Interviewer: The target is an alpha-L-rhamnosidase C-terminal domain-containing protein from Streptomyces.

Target sequence: MNQTAESVGYRQLEIAPAVVGDLSHASGSYRTPQGVVSSAWNKDDRGRLTLKVGVPVGSTALVRVPADPQDHVTAHGSSRPTSEGRTADTANYRVGAGRYTFTVG

Starting minibinder: SNDPRRLEILRRVGEHVVRMVAERKGDRVVARVTKPGPHPLDIFAEARGMTTRELIEALIPMTRHFLGL

Folding the sequences together gives this model.
């Protein structure tokens, strides 16, 4: 879970999971001064991605969801994720504290 | 070799030392990256079509990302 040190002790996080070709799933957690940040993703047989993230109280996160421009992305969780646009290979969402699920298909 | 059945290393990533363990489970490989202390790290991954060494190497960017590097 990347964060900027300039954003004062992990309060503004970046969650950008590395979905490397042959990986079928990966998960991780890291205890920050604000609490535990987590992410877990899984790809099914058709290559559809499910990404689950956990953001501790006191933090917000920019979640960079791996997605091609034509992919449909759904996003939901403890509060409504705010879309912050797309790049060529990600769909970006800002989320507050809580747990969130993104699906890509 | 590049695909020992079990590979365990200590790796320096930035100012941290992490323990990386990969293990072949038939046609798939699993790996775990851990760091103890007051800010523990715990990463798990699974792949097919990779060697144990390849999976460990693939987890280095993810480890750097979790550690803010």
């Amino acid at each position: 879970m990347n964060q900027t040190a300039e954003s004062v002790g992990y309060r503004q996080l970046e969650i950008a999971p590395a979905v490397v070709g042959d990986l079928s799933h990966a998960s991780g957690s890291y205890r920050t001064p604000q609490g535990v940040v987590s992410s877990a993703w899984n790809k099914d047989d058709r290559g559809r991605l499910t990404l689950k993230v956990g953001v501790p109280v006191g933090s917000t996160a920019l979640v960079r969801v791996p997605a091609d421009p034509q992919d449909h992305v759904t996003a939901h969780g403890s509060s409504r994720p705010t879309s912050e646009g797309r790049t060529a290979d990600t769909a970006n969402y800002r989320v507050g504290a809580g747990r969130y699920t993104f699906t890509v298909g | 070799s590049n695909d020992p059945r079990r590979l365990e290393i200590l790796r320096r990533v930035g100012e941290h030392v992490v323990r990386m363990v990969a293990e072949r489970k038939g046609d798939r490989v699993v790996a775990r990256v851990t760091k103890p202390g007051p800010h523990p790290l715990d990463i798990f991954a699974e792949a097919r079509g990779m060697t144990t060494r390849e999976l460990i190497e693939a987890l280095i960017p993810m480890t750097r990302h979790f550690l803010g590097l």

Designer: All the structures here, and all the verdicts on whether binding rises, falls or holds, are computed rather than measured.

Interviewer: The first step is E46D. The binder's strand residue E46 hydrogen-bonds to the target's S24 and H25 and rests against H25. Is predicted binding diminished?

Designer: Yes, diminished, and the variant has no reliable placement. Aspartate keeps the charge but is shorter and less suited to strands, which may weaken the backbone pairing. The starting design remains the reference, our best so far.

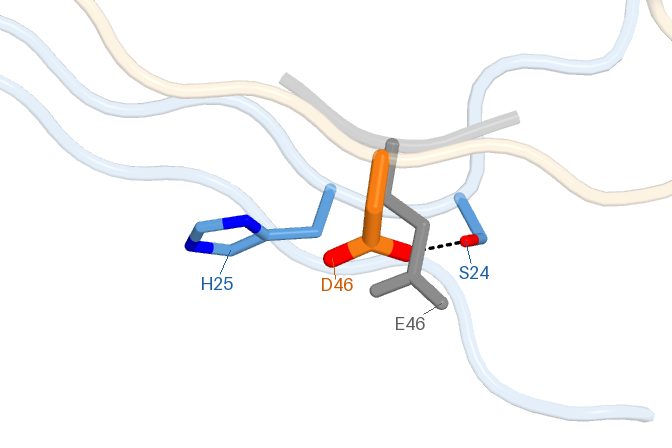
E46D beside target S24 and H25, with the old side chain gray, the new one orange and target residues blue. Here and below, any dashes link polar atoms that lie close in one sampled model; some don't hold up in repeat predictions, and the text doesn't count them.

Interviewer: Next come D42H and A45I on that strand. D42 pairs with the backbone of target S29, and A45 touches target A26. True or false: the variant is predicted to bind less tightly.

Designer: False; it is predicted to bind more tightly and becomes the reference. H42 keeps the pairing, and I45 reaches target L23 as well as A26, though binder M62 loses A26. Extra hydrophobic contact may help, but neither edit is isolated.

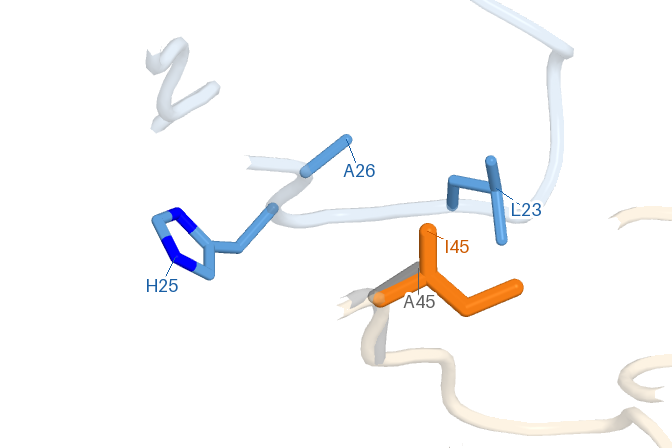
A45I with target L23, H25 and A26.

Interviewer: Binder F44 lies against target H25 and pairs with S27, E46 pairs with S24 and H25, and A47 touches L23. So if I introduce F44T, E46P and A47T, does predicted binding go down?

Designer: Yes, it drops sharply, with no trustworthy docking. Proline lacks the backbone NH used in strand pairing, making it a likely culprit among these edits.

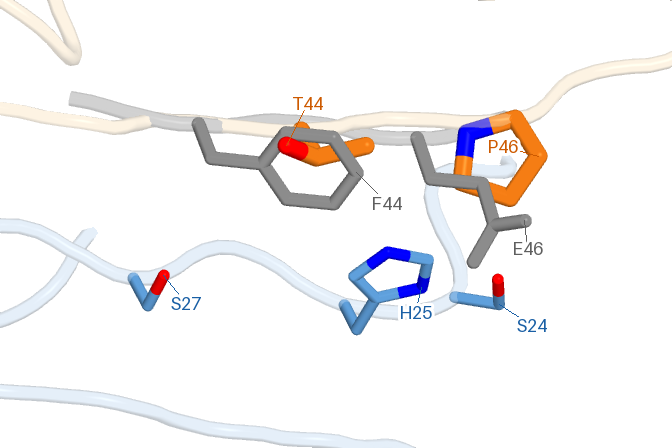
E46P and F44T with target S24, H25 and S27.

Interviewer: Binder R48, on the strand, grazes target D22, and M50, in the following loop, rests on it. Would R48F with M50F help or hurt?

Designer: Hurt, badly, in the prediction, and the complex is uncertain. Bulky rings probably make poor neighbours for an aspartate, and the arginine's complementary charge is gone.

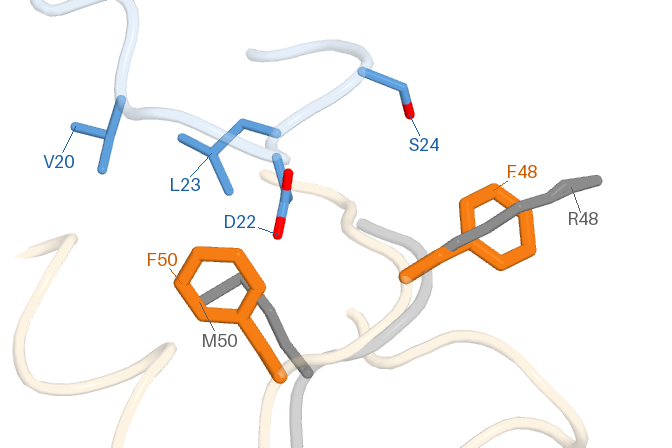
M50F and R48F with target V20, D22, L23 and S24.

Interviewer: The binder's strand residue L41 and helix residue L67 both press against target Y30. Is modelled binding diminished with L41A and L67F?

Designer: Yes, greatly, and no dependable arrangement emerges. Shrinking one leucine while enlarging the other may spoil the fit around the tyrosine ring.

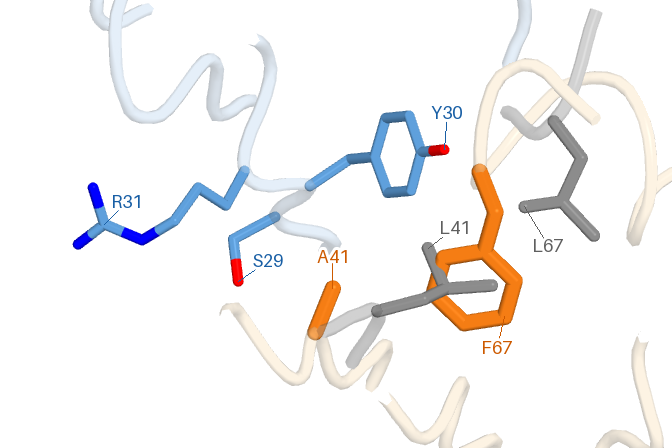
L67F and L41A, laid onto the earlier design's pose, with target S29, Y30 and R31.

Interviewer: Now H42N, F44E and H65N. Binder H42 pairs with target S29, F44 covers H25, and H65, on the helix, touches M1 and hydrogen-bonds to N2. True or false: predicted binding weakens.

Designer: True, it weakens. The backbone pairings survive, and N65 bonds to target N2 and Q3, but E44 no longer covers H25. Losing that ring contact may contribute.

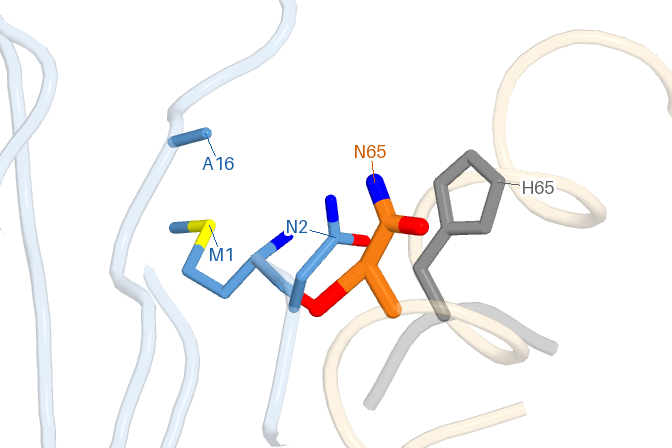
H65N with target M1, N2 and A16.

Interviewer: Binder I43 brushes target S27 and G28, E46 pairs with S24 and H25, and M50 meets D22. If I introduce I43A, E46D and M50L, does computed binding go down?

Designer: Yes, steeply, leaving no credible placement. E46D is already unfavorable alone, and removing isoleucine, a good strand former, may add to the damage.

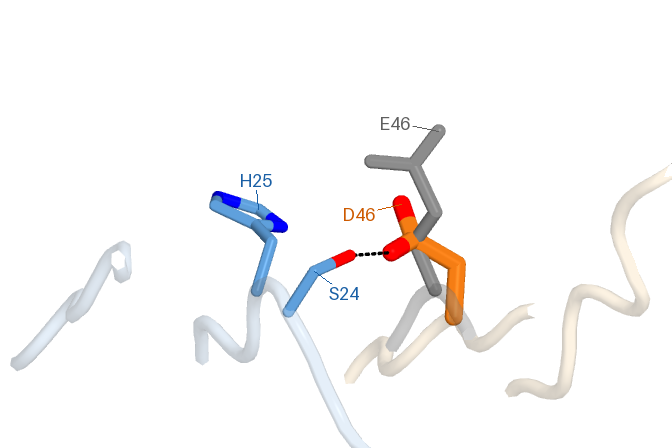
E46D with target S24 and H25.

Interviewer: The binder's A47 sits against target L23. Would A47G help or hurt?

Designer: Help, the prediction says, so this is the new reference. G47 only skims target D22, L23 and S24, but binder M50 and L55 now reach L23. Removing the methyl group seems to let those larger hydrophobic side chains close in.

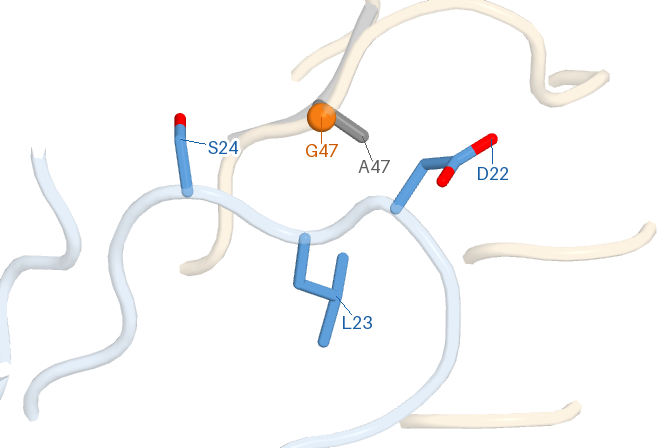
A47G with target D22, L23 and S24.

Interviewer: In this reference, binder H65 touches target N2 and both touches and hydrogen-bonds to M1 and A16. Is predicted binding diminished by H65N alone?

Designer: No, it is about the same, and the reference stays. N65 loses A16 but still touches M1 and N2 and hydrogen-bonds to N2. A smaller polar group apparently suffices.

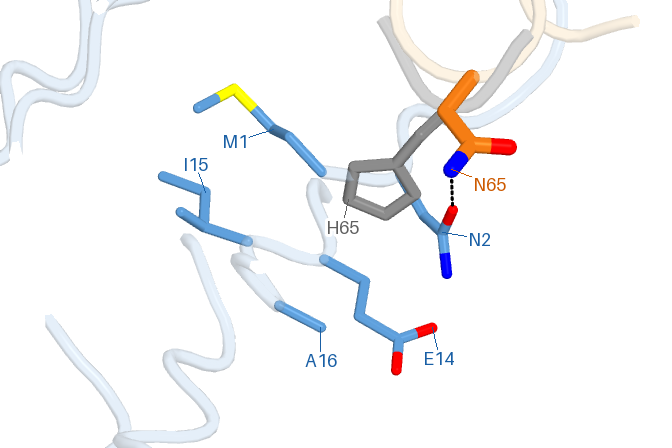
H65N with target M1, N2, E14, I15 and A16.

Interviewer: Take I45V and F66L. Binder I45 contacts target L23 and A26, while F66, on the helix, lies over M1, G28 and S29. True or false: the variant is expected to bind less tightly.

Designer: True, far less tightly, and its position is unresolved. Glycine leaves a flat patch suited to an aromatic ring, so I suspect F66L, though it isn't isolated.

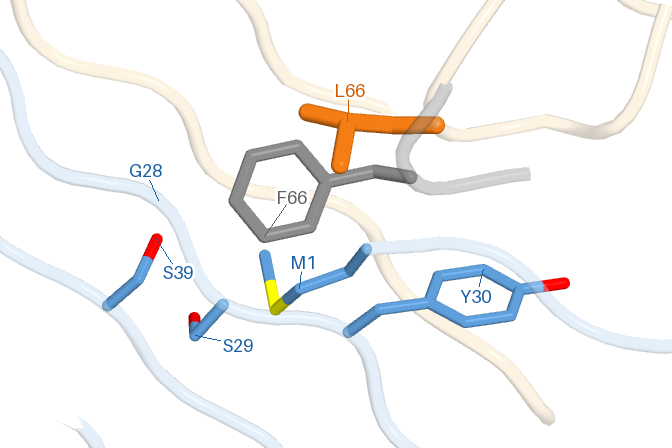
F66L with target M1, G28, S29, Y30 and S39.

Interviewer: Binder I43 lightly contacts target S27 and G28, and the terminal L69 has no lasting target contact. If I introduce I43R and L69D, does predicted binding go down?

Designer: Yes, it plunges, with no convincing complex. Such light contacts don't explain that. Replacing hydrophobic residues with charges might disturb the binder's own packing.

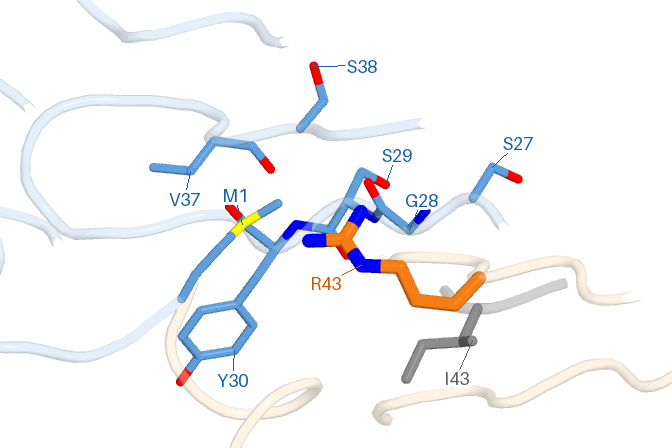
I43R, laid onto the earlier design's pose, with target M1, S27, G28, S29, Y30, V37 and S38.

Interviewer: Would L41I, M50D and R64K help or hurt? Binder L41 touches target Y30, M50 touches D22 and L23, and R64 has no regular target partner.

Designer: Hurt, heavily, by the calculation, and the docking is unreliable. M50D plausibly puts a negative charge beside target D22 while giving up hydrophobic contact with L23. The other edits may share the blame.

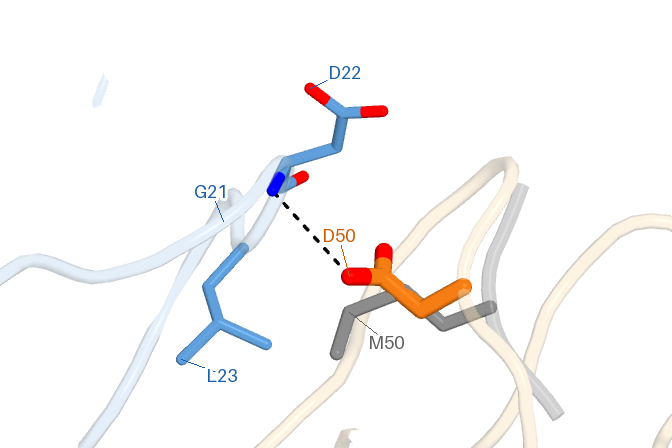
M50D with target G21, D22 and L23.

Interviewer: Now K35P, F44L and R48Q. Binder K35, on another strand, grazes target Y30, F44 rests on H25, and R48 pairs with D22's backbone. Is modelled binding diminished?

Designer: Yes, severely, with no settled placement. Proline could disrupt its strand, and glutamine removes a positive charge near target D22, but I can't separate the effects.

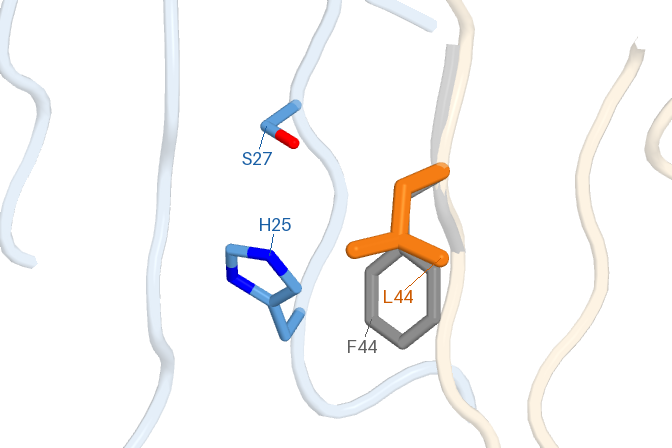
F44L with target H25 and S27.

Interviewer: Consider F44E alone, replacing the ring that covers target H25 at a position paired with S27. True or false: predicted binding weakens.

Designer: True, it weakens. E44 keeps the backbone pairing but loses the H25 contact, which suggests the ring is useful in this reference.

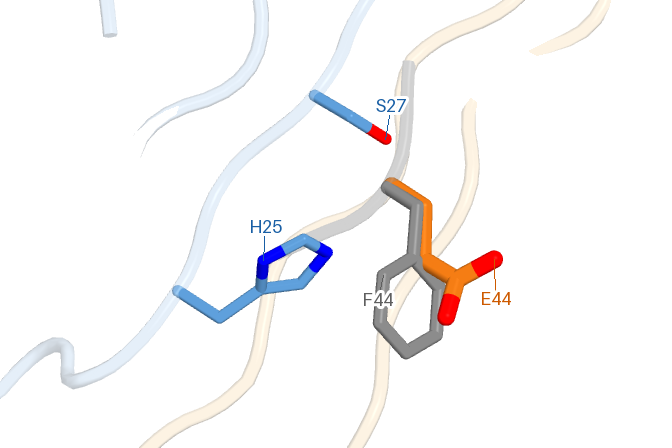
F44E with target H25 and S27.

Interviewer: Binder I45 touches target L23 and A26, T63 on the helix has no steady partner, and H65 engages M1, N2 and A16. If I introduce I45A, T63V and H65N, does computed binding go down?

Designer: No, it goes up, and all these edits enter the reference. A45 keeps only target A26, while binder M62 gains A26 and S27. N65 now hydrogen-bonds to the backbone of target E14 and A16, and V63 stays off the target. The smaller A45 may let the helix settle closer, but no edit earns sole credit.

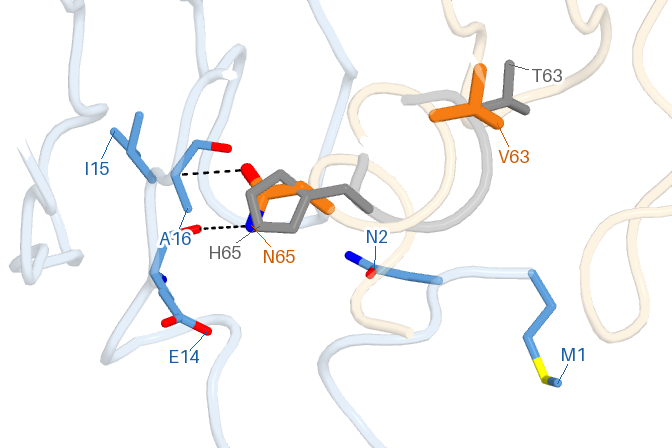
H65N and T63V with target M1, N2, E14, I15 and A16.

Interviewer: Neither the binder's strand residue R28 nor its helix residue I56 has consistent target contact. Would R28S with I56L help or hurt?

Designer: Neither, really, in the prediction. The replacements also stay clear of the target, which probably explains it. The reference is unchanged.

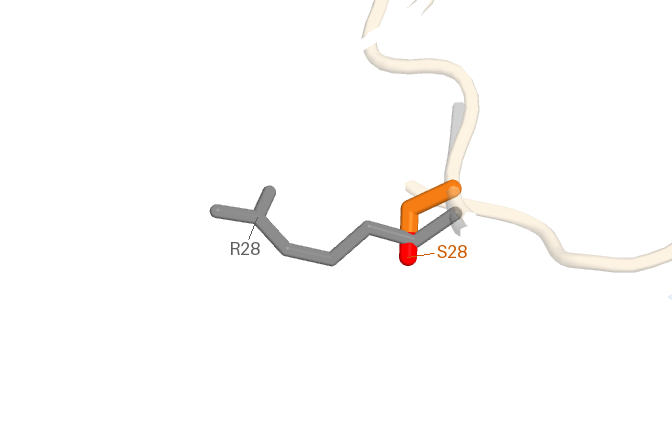
R28S, with no target residue close enough to be drawn.

Interviewer: Next, F44E with G68D. Binder F44 still covers target H25 and pairs with S27, and G68, at the helix end, has no stable contact. Is predicted binding diminished?

Designer: No; it is enhanced, and both edits join the reference. E44 keeps only the pairing. D68 comes faintly into contact with target M1 and R11, and binder L69 gains L13 and V37. The aspartate may draw the tail toward the arginine and seat L69 on hydrophobic side chains. F44E alone hurts the earlier reference, so G68D is the likelier contributor, though the background has changed too.

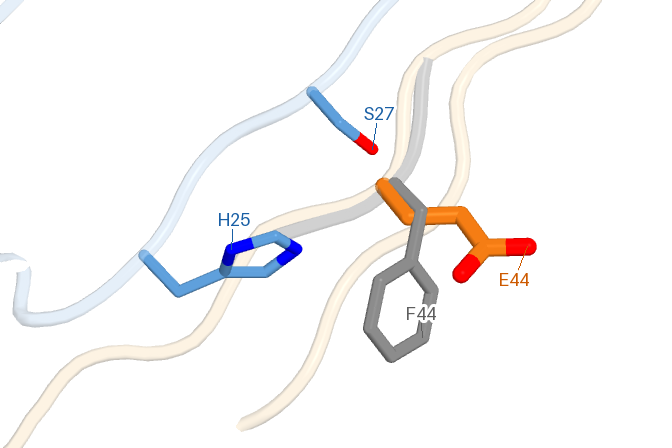
F44E with target H25 and S27.

Interviewer: Binder A45 nestles against target A26. True or false: A45S is predicted to bind less tightly.

Designer: True, less tightly. S45 keeps A26 and adds a hydrogen bond to target H25's backbone, and binder A58 gains V20. Those gains don't explain the decline; perhaps tucking a hydroxyl into a nonpolar spot costs more than they repay.

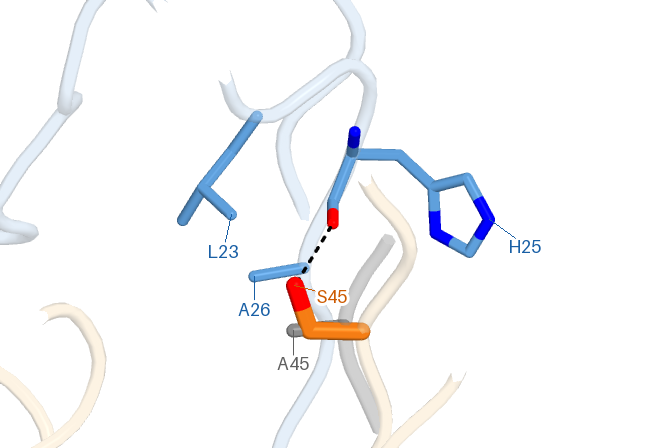
A45S with target L23, H25 and A26.

Interviewer: Binder E46 pairs with target S24 and H25, and D68 brushes M1 and R11. If I introduce E46F and D68S, does predicted binding go down?

Designer: No, it holds steady, so the reference stands. F46 keeps the pairing and lies against target S24 and H25, while S68 only grazes M1. A gain might offset a loss, or neither charge may matter much.

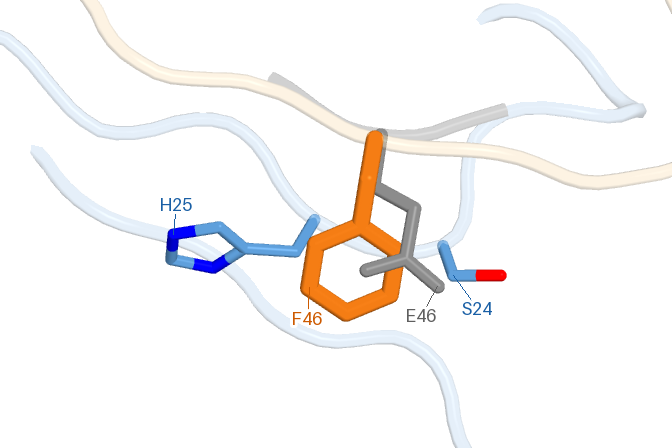
E46F with target S24 and H25.

Interviewer: Which design is best overall?

Designer: The one carrying D42H, F44E, A47G, T63V, H65N and G68D. It is predicted to bind far better than the start, with a confidently modelled interface.

Its sequence is: SNDPRRLEILRRVGEHVVRMVAERKGDRVVARVTKPGPHPLHIEAEGRGMTTRELIEALIPMVRNFLDL

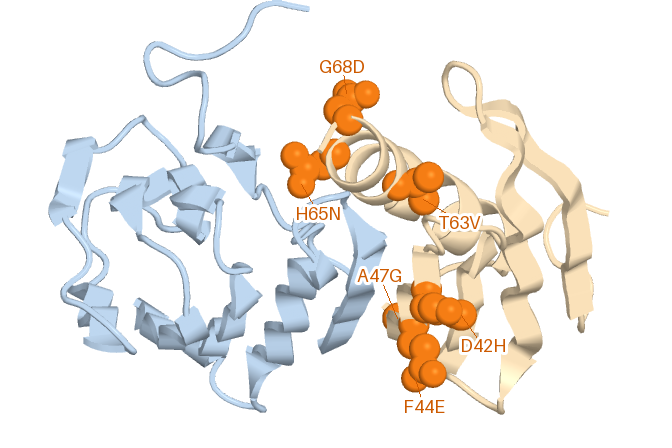
The final complex, with the target pale blue, the binder pale orange and side chains that differ from the start as orange spheres.

Interviewer: What does this target want from a binder?

Designer: The predictions favor backbone pairing along target D22 to R31, through binder positions 40, 42, 44, 46 and 48. Position 46 takes glutamate, or phenylalanine alongside D68S. Glutamate at 44 succeeds only in combination.

Around that strand, they favor hydrophobic contacts: binder H39, L41, F66 and L67 around target Y30, M50 and L55 on L23, M62 on A26, and L69 on L13 and V37. Glycine at 47 and alanine at 45 appear to leave room for this, and a polar residue at 65 can bond to the target's backbone.

They disfavor aspartate at 46 and serine at 45. Less certainly, since the edits come in groups, they warn against proline in the strands, charges at 43, 50 or 69, and resizing the residues around target Y30.